# Side-chain edits in a minibinder against the transcriptional repressor NrdR

The target was the transcriptional repressor NrdR from Neorickettsia sennetsu.

Target sequence: MKCPFCGNRDTNVRDSRSVNEGTFIKRRRFCGECGAKFTTFETIQLKEIKVIKKNGSCESFDREKAMRSVEVALRKRPVTRERVDELMNSVIYKIERIHDAKITAKVIGELIMEELATLDKVAFIRFASVYMNFENEKDFVQLIGSLTS

Starting binder sequence: SKLMRKLINRALEALEGVDNETFERGIKEAAETGEKYTLEEVLEMADKAESPFETVVAAFAAIVAMAEEEQ

The predicted pose of the binder on its target:
Amino acid sequence: MKCPFCGNRDTNVRDSRSVNEGTFIKRRRFCGECGAKFTTFETIQLKEIKVIKKNGSCESFDREKAMRSVEVALRKRPVTRERVDELMNSVIYKIERIHDAKITAKVIGELIMEELATLDKVAFIRFASVYMNFENEKDFVQLIGSLTS
Amino acid sequence: SKLMRKLINRALEALEGVDNETFERGIKEAAETGEKYTLEEVLEMADKAESPFETVVAAFAAIVAMAEEEQ
């Protein structure tokens, strides 16, 4: 790993920890040239997965965009950053097990809602209210009813 | 409907003050209230709501009552 301070290419790993249930590897690194210490995180790079949006256009899956949507739903909720990271990693894991090269934004939204329903039910409703277009009162009642089963 | 959207938005604003256990209790109470009272009565309860919990219960109960009237 190249040192971000002096450009030395031979930095050393001094410690490695598996974090967030094995979805990240945290490594503490040391530069022998300038003496800098820094931390790197390793995670799985998704395949080149394309997302089909509601308007039919196609774009690459953007993990950071999906993460921001989840964070908005969880705004002011008593949920730790660790739990949010675990949710996102679970969603990514499920996406990677889909063997199609293209998936819909609907599928991604459904996977996120599945995880939110167990994490924070208020965030689930907030996410669903933006993501879904309710056509009638019964659809909404059915959705909130699913939270109490 | 336009009323349903207004009620949803009101509930979403109130949910910032509601924890998960209170929310679950609120959903159960809203279902019972929406089945027991008329939409008109529930909307009056919504107008009188003073807490985030009361606001969420009344808003969802109104939606339940609206769904009951369509049958």

All structures and binding outcomes below were predicted by computer, and none was measured.

## Step 1. F23W

F23W was expected to hurt binding, so the starting design remained the parent sequence. In binder helix 2, F23 had nestled among target K121, V122, I125 and L147. With tryptophan there, the binder could not be placed reliably, which suggested that this largely nonpolar site had little room for a bigger ring.

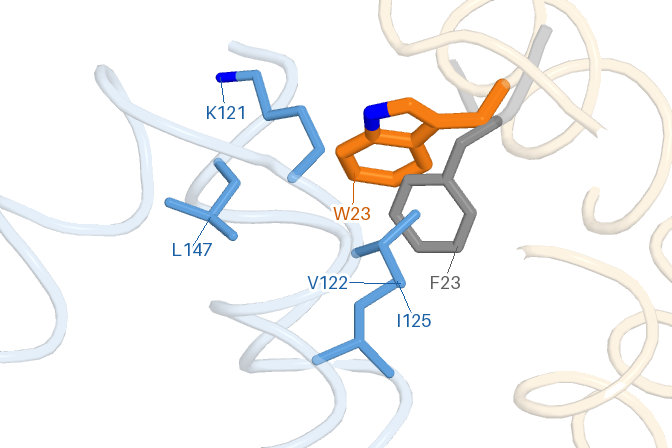
F23W beside target K121, V122, I125 and L147, with the old side chain in gray, the new one in orange and target residues in blue. Here and below, any dashes link polar atoms that lie close in one sampled model; the text counts only contacts that most of the models share.

## Step 2. I8W/A67L

The modelled interaction got weaker with I8W/A67L, and the pair was dropped. Binder I8, in helix 1, had rested against target F140, while A67, in helix 4, had met target E137 and K138. Both edits added bulk where the proteins already touched, so crowding was plausible, but the complex became uncertain and neither edit could be singled out.

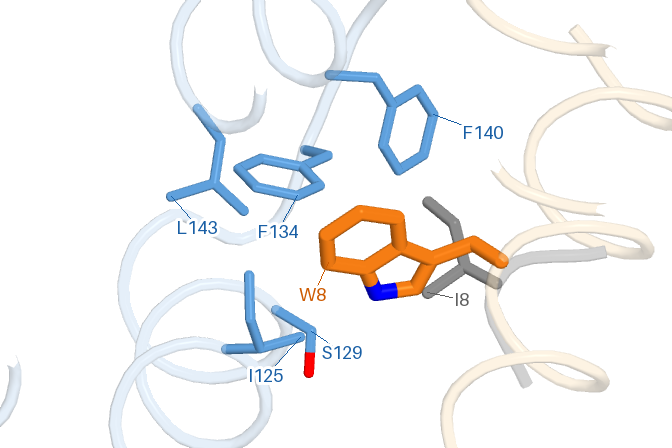
I8W with target I125, S129, F134, F140 and L143.

## Step 3. S1T/E24Y

S1T/E24Y made the modelled interaction much weaker and was not kept. The binder's N-terminal S1 had hydrogen-bonded to target E137, and E24, in helix 2, had lain against target K121 in a salt bridge. No dependable structure emerged. Threonine retained a hydroxyl, whereas tyrosine replaced a charge with a large ring, making E24Y the likelier cause, although it was not tested alone.

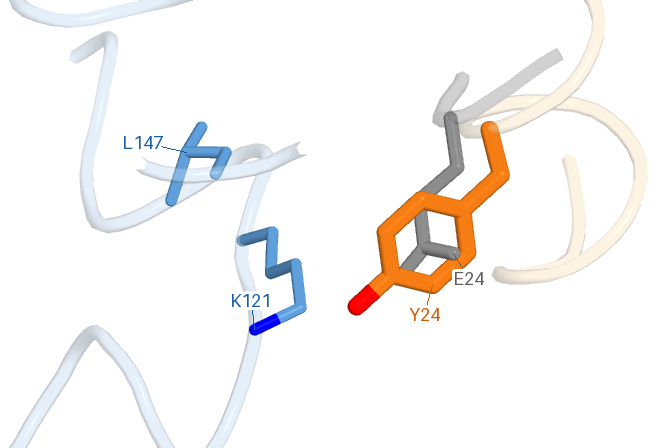
E24Y near target K121 and L147.

## Step 4. F60L/E70N

Together, F60L/E70N were expected to hurt, and the parent sequence stood. In binder helix 4, F60 had contacted target F140, and E70 had sat near the like charge of target E137. Losing the aromatic contact may have outweighed any relief of repulsion, but the variant's geometry was too uncertain to confirm this.

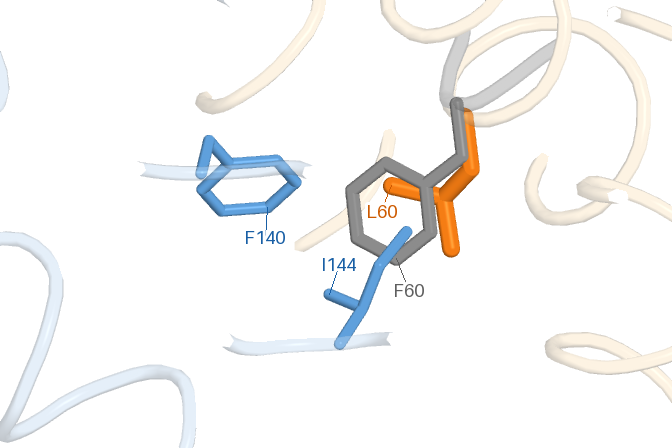
F60L alongside target F140 and I144.

## Step 5. N20Q

N20Q left the modelled interaction about the same and was not adopted. At the start of binder helix 2, N20 had hydrogen-bonded to target D120 and the backbone of K121. Glutamine touched both residues but kept only the backbone bond, and binder I27 lost contact with target L147. The site appeared to accept either amide.

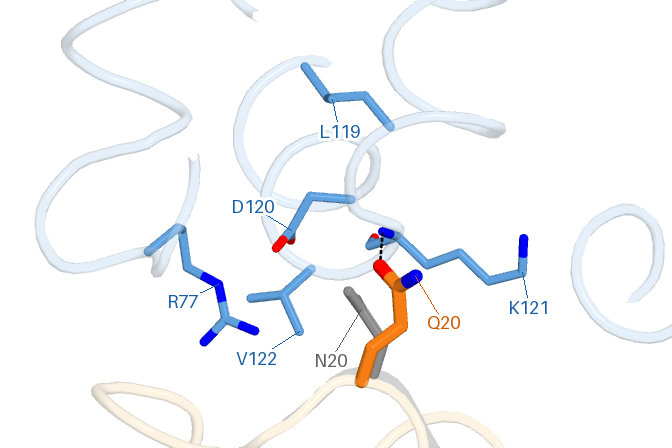
N20Q among target R77, L119, D120, K121 and V122.

## Step 6. E16L

Little change in binding was predicted for E16L, so the parent sequence was retained. E16, in binder helix 1, had leaned on target K76 and formed a salt bridge with it. Leucine gave up both contacts, while its backbone hydrogen-bonded to target R77. The charge pair with this target loop therefore seemed dispensable.

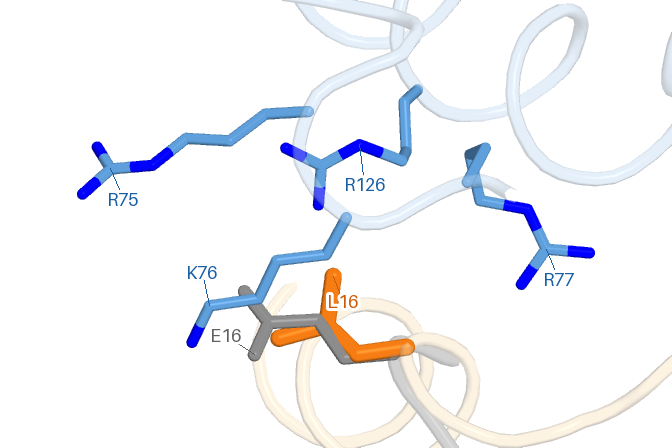
E16L with target R75, K76, R77 and R126.

## Step 7. Q71L

Q71L was expected neither to help nor to hurt, and was set aside. The binder's C-terminal glutamine had only grazed target K138, whereas leucine settled against it. Extra packing between a chain end and a flexible lysine apparently added little.

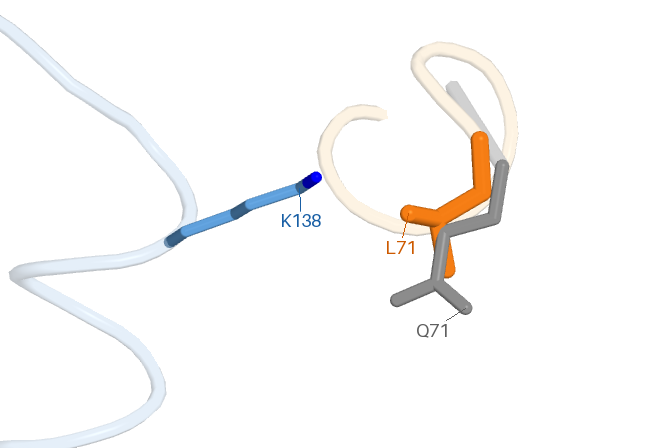
Q71L next to target K138.

## Step 8. F60W

With F60W the modelled interaction weakened, and phenylalanine was kept. Binder F60 had lain against target F140, but the tryptophan variant had no well-defined position on the target. Taken with step 4, this hinted that the site suited a ring of phenylalanine's size, although the leucine there had come with a second edit.

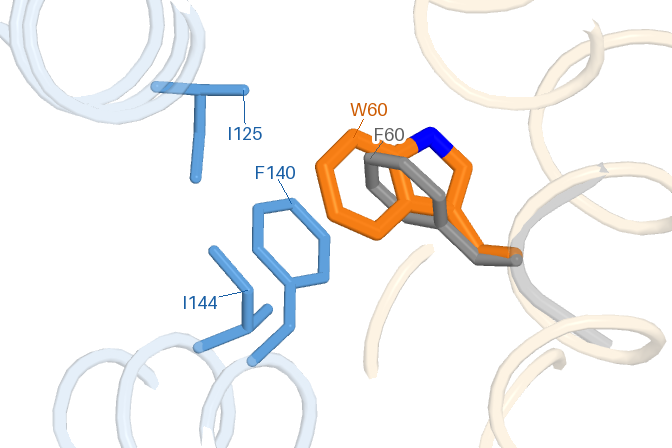
F60W beside target I125, F140 and I144.

## Step 9. V18F

With V18F the modelled interaction strengthened, and this variant became the parent sequence. Residue 18, in the loop between binder helices 1 and 2, hydrogen-bonded through its backbone to target R77 both before and after. Binder N20 shifted its packing from target D120 to K121, binder L15 lost a backbone bond to target R77, and binder I27 lost contact with target L147. The ring gained no contact of its own, so these changes did not explain the improvement.

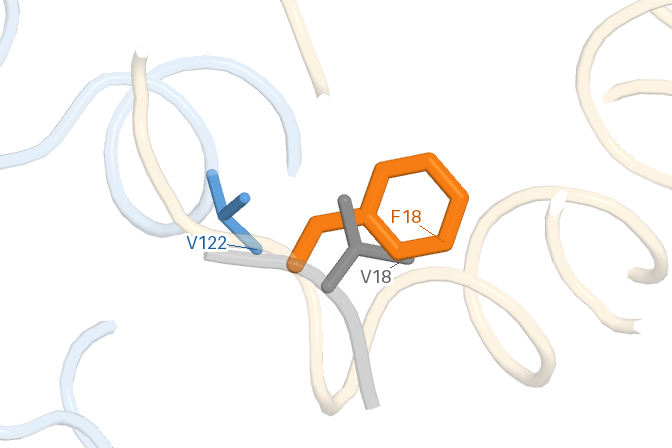
V18F near target V122.

## Step 10. A67Q

A67Q was expected to hurt and was discarded. The alanine in binder helix 4 had fitted against target E137 and K138, whereas glutamine reached target V141 instead. Binder M4 also lost target F134 and N136, and binder F23 lost target V122. As the leucine in step 2 had hinted, a larger residue here may have kept the helix from seating closely.

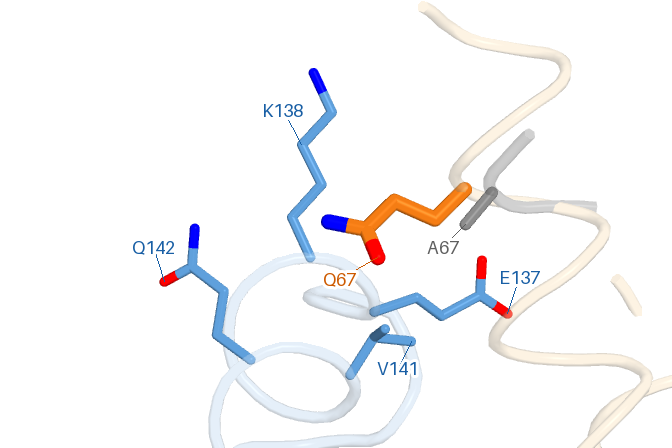
A67Q among target E137, K138, V141 and Q142.

## Step 11. V64W/M66N

V64W/M66N weakened the modelled interaction, leaving the parent sequence in place. In binder helix 4, W64 kept valine's contact with target V141 and added I144, but N66 no longer reached target E137 as methionine had. Binder M4 lost target F134 and N136, and binder S1 now bonded to target E137 through its own backbone. The lost packing may have outweighed the gain, though the two edits could not be separated.

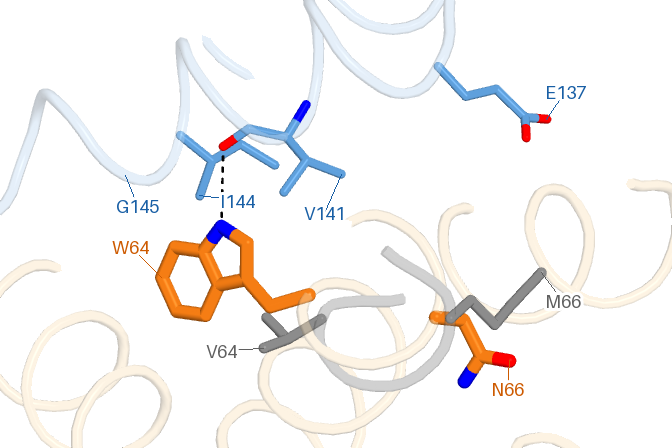
V64W/M66N with target E137, V141, I144 and G145.

## Step 12. F18W/F23W

F18W/F23W was expected to hurt severely and was not carried forward. Binder F18 had made a backbone bond to target R77, and binder F23 had occupied the patch formed by target K121, V122, I125 and L147. The variant could not be positioned with confidence. F23W had already been unfavorable alone, and a second bulky ring nearby may have compounded the crowding.

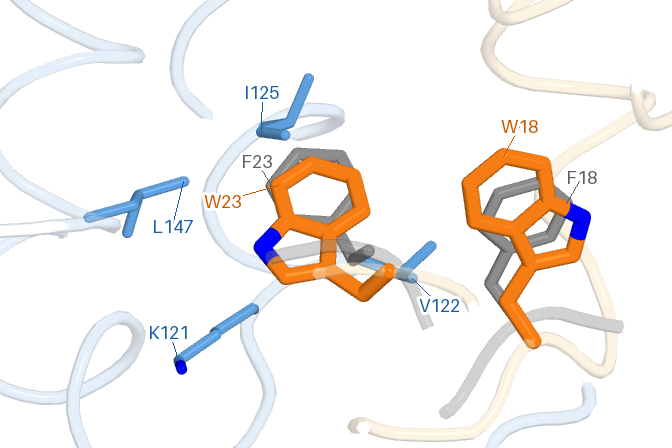
F18W/F23W beside target K121, V122, I125 and L147.

## Step 13. E16Y

A far weaker modelled interaction followed E16Y, which was rejected. Binder E16 had paired with target K76 and made a backbone bond to target R77, while tyrosine yielded no trustworthy arrangement. Because leucine had been tolerated here, albeit in an earlier parent sequence, the ring's bulk or shape seemed a likelier cause than the missing charge.

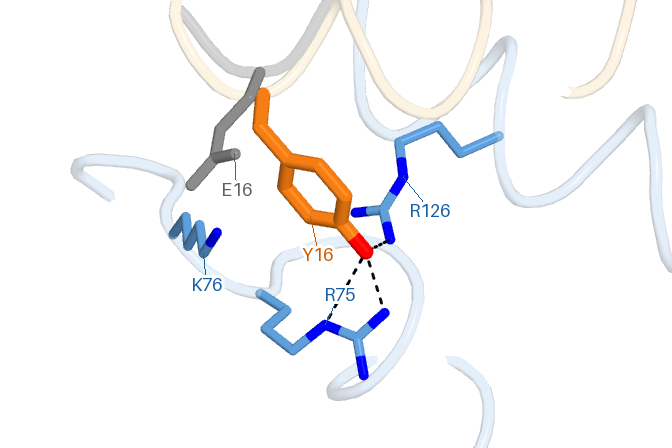
E16Y near target R75, K76 and R126.

## Step 14. A31L/E70N

A far stronger modelled interaction followed A31L/E70N, and both edits entered the parent sequence. In binder helix 4, N70 hydrogen-bonded to target E137, where glutamate had brought two negative charges together. In binder helix 2, L31 brushed target V141 and G145, whereas alanine had made no consistent contact.

Elsewhere, binder E24 moved its packing from target K121 to T148 and bonded to the backbone of target S149. Binder I27 regained target L147, and binder M4 lost target F134. Relieved repulsion and added nonpolar surface could both have contributed. Neither edit was tested alone, and E70N had been part of an unfavorable pair in step 4.

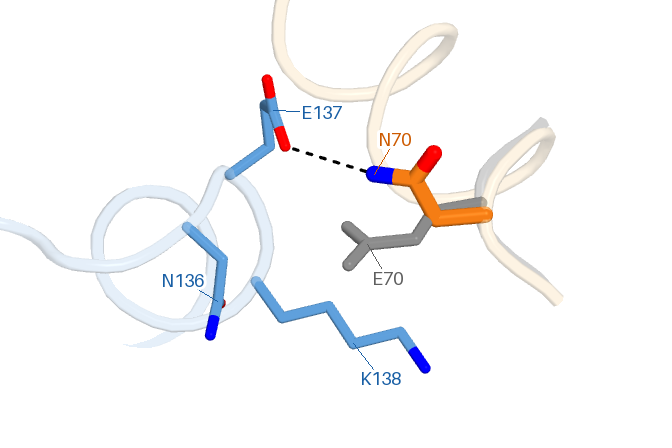
E70N with target N136, E137 and K138.

## Step 15. E24H

E24H was expected to hurt greatly, so glutamate stayed. Binder E24 had formed a salt bridge with target K121, contacted T148 and hydrogen-bonded to the backbone of S149. A stiffer, mostly neutral histidine may have been unable to span these residues, although its placement was too uncertain to tell.

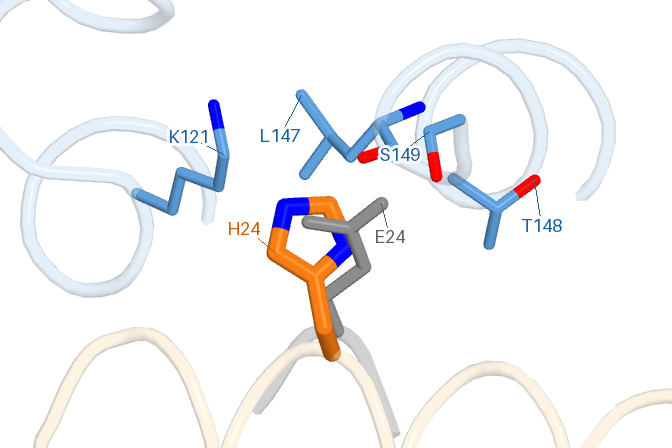
E24H among target K121, L147, T148 and S149.

## Step 16. L12P/E24L

The modelled interaction got much weaker with L12P/E24L, and neither edit was retained. Binder L12 had lain against target I125 and R126, and binder E24 had engaged target K121, T148 and S149. No reliable complex was obtained. Either edit could have been responsible, since proline tends to break a helix and the leucine side chain could make none of glutamate's polar contacts.

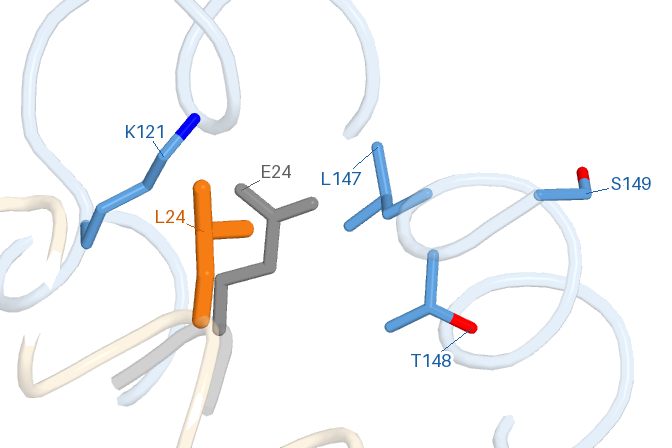
E24L beside target K121, L147, T148 and S149.

## Step 17. L15A

L15A was expected to help and was taken into the parent sequence. In binder helix 1, leucine had only skimmed target R77, V122 and I125, and alanine still lightly touched the first two. Binder R5 gained a hydrogen bond to the backbone of target S129, while binder N20 bonded to the backbone of target L119 and regained contact with D120. Binder F23 lost target L147, and binder E24 lost its salt bridge to target K121.

The smaller side chain may have let the binder settle more favorably. The result also suggested that the value of E24 did not rest on its salt bridge alone.

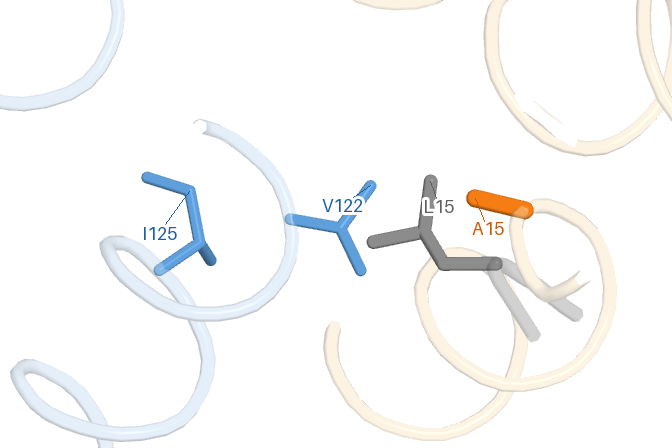
L15A near target V122 and I125.

## Step 18. I27V

I27V made no appreciable difference to the modelled interaction and was not kept. In binder helix 2, valine preserved isoleucine's contacts with target I144 and T148 but fell short of L147. Binder F23 and E24 picked up that residue, which may have compensated.

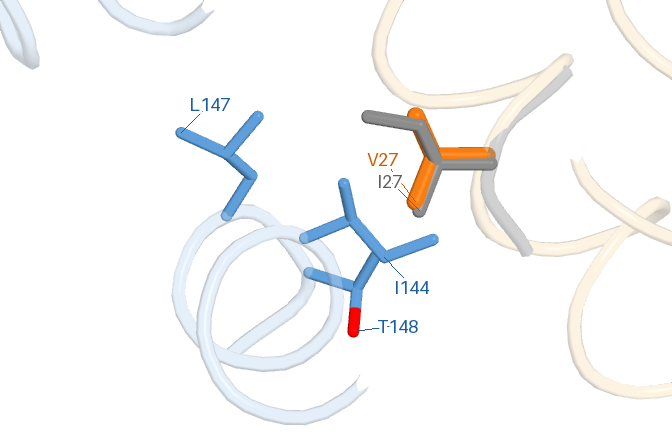
I27V with target I144, L147 and T148.

## The best design and what the predictions favored

The best design carried L15A/V18F/A31L/E70N. Its interface was predicted with confidence, and its modelled interaction was far stronger than that of the starting design.

Final binder sequence: SKLMRKLINRALEAAEGFDNETFERGIKEALETGEKYTLEEVLEMADKAESPFETVVAAFAAIVAMAEENQ

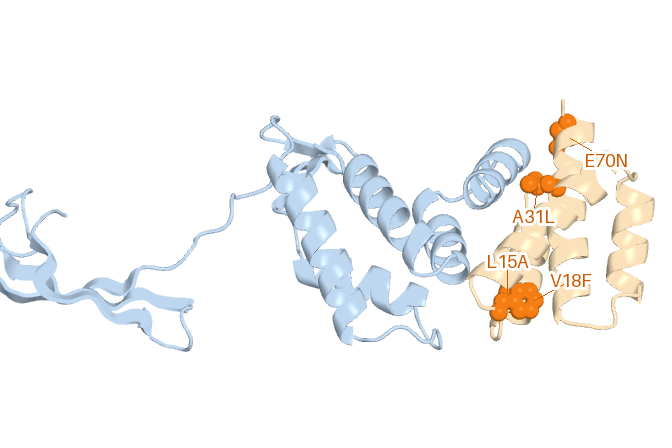
The whole final complex, with the target in pale blue, the binder in pale orange and the side chains that differ from the start as orange spheres.

The predictions favored a closely fitted nonpolar face against the target's helices. Binder L12 and F23 covered the region around target I125, binder I8, F60 and I63 surrounded target F140, and binder I27, L31 and V64 lined the stretch from target V141 to T148. Phenylalanine was preferred at binder positions 18, 23 and 60, and alanine at 15 and 67, while position 27 accepted isoleucine or valine.

Around that face, the predictions favored polar residues on the binder: an amide at 20 for the target backbone near K121, glutamate at 24 between target K121 and T148, and, in combination with L31, a neutral asparagine at 70 facing target E137. They disfavored tryptophan at 23 or 60, tyrosine at 16, a larger residue at 67 and every variant that replaced E24. Tryptophan at 8 or 64, proline at 12 and asparagine at 66 were also suspect, though each was seen only alongside another edit.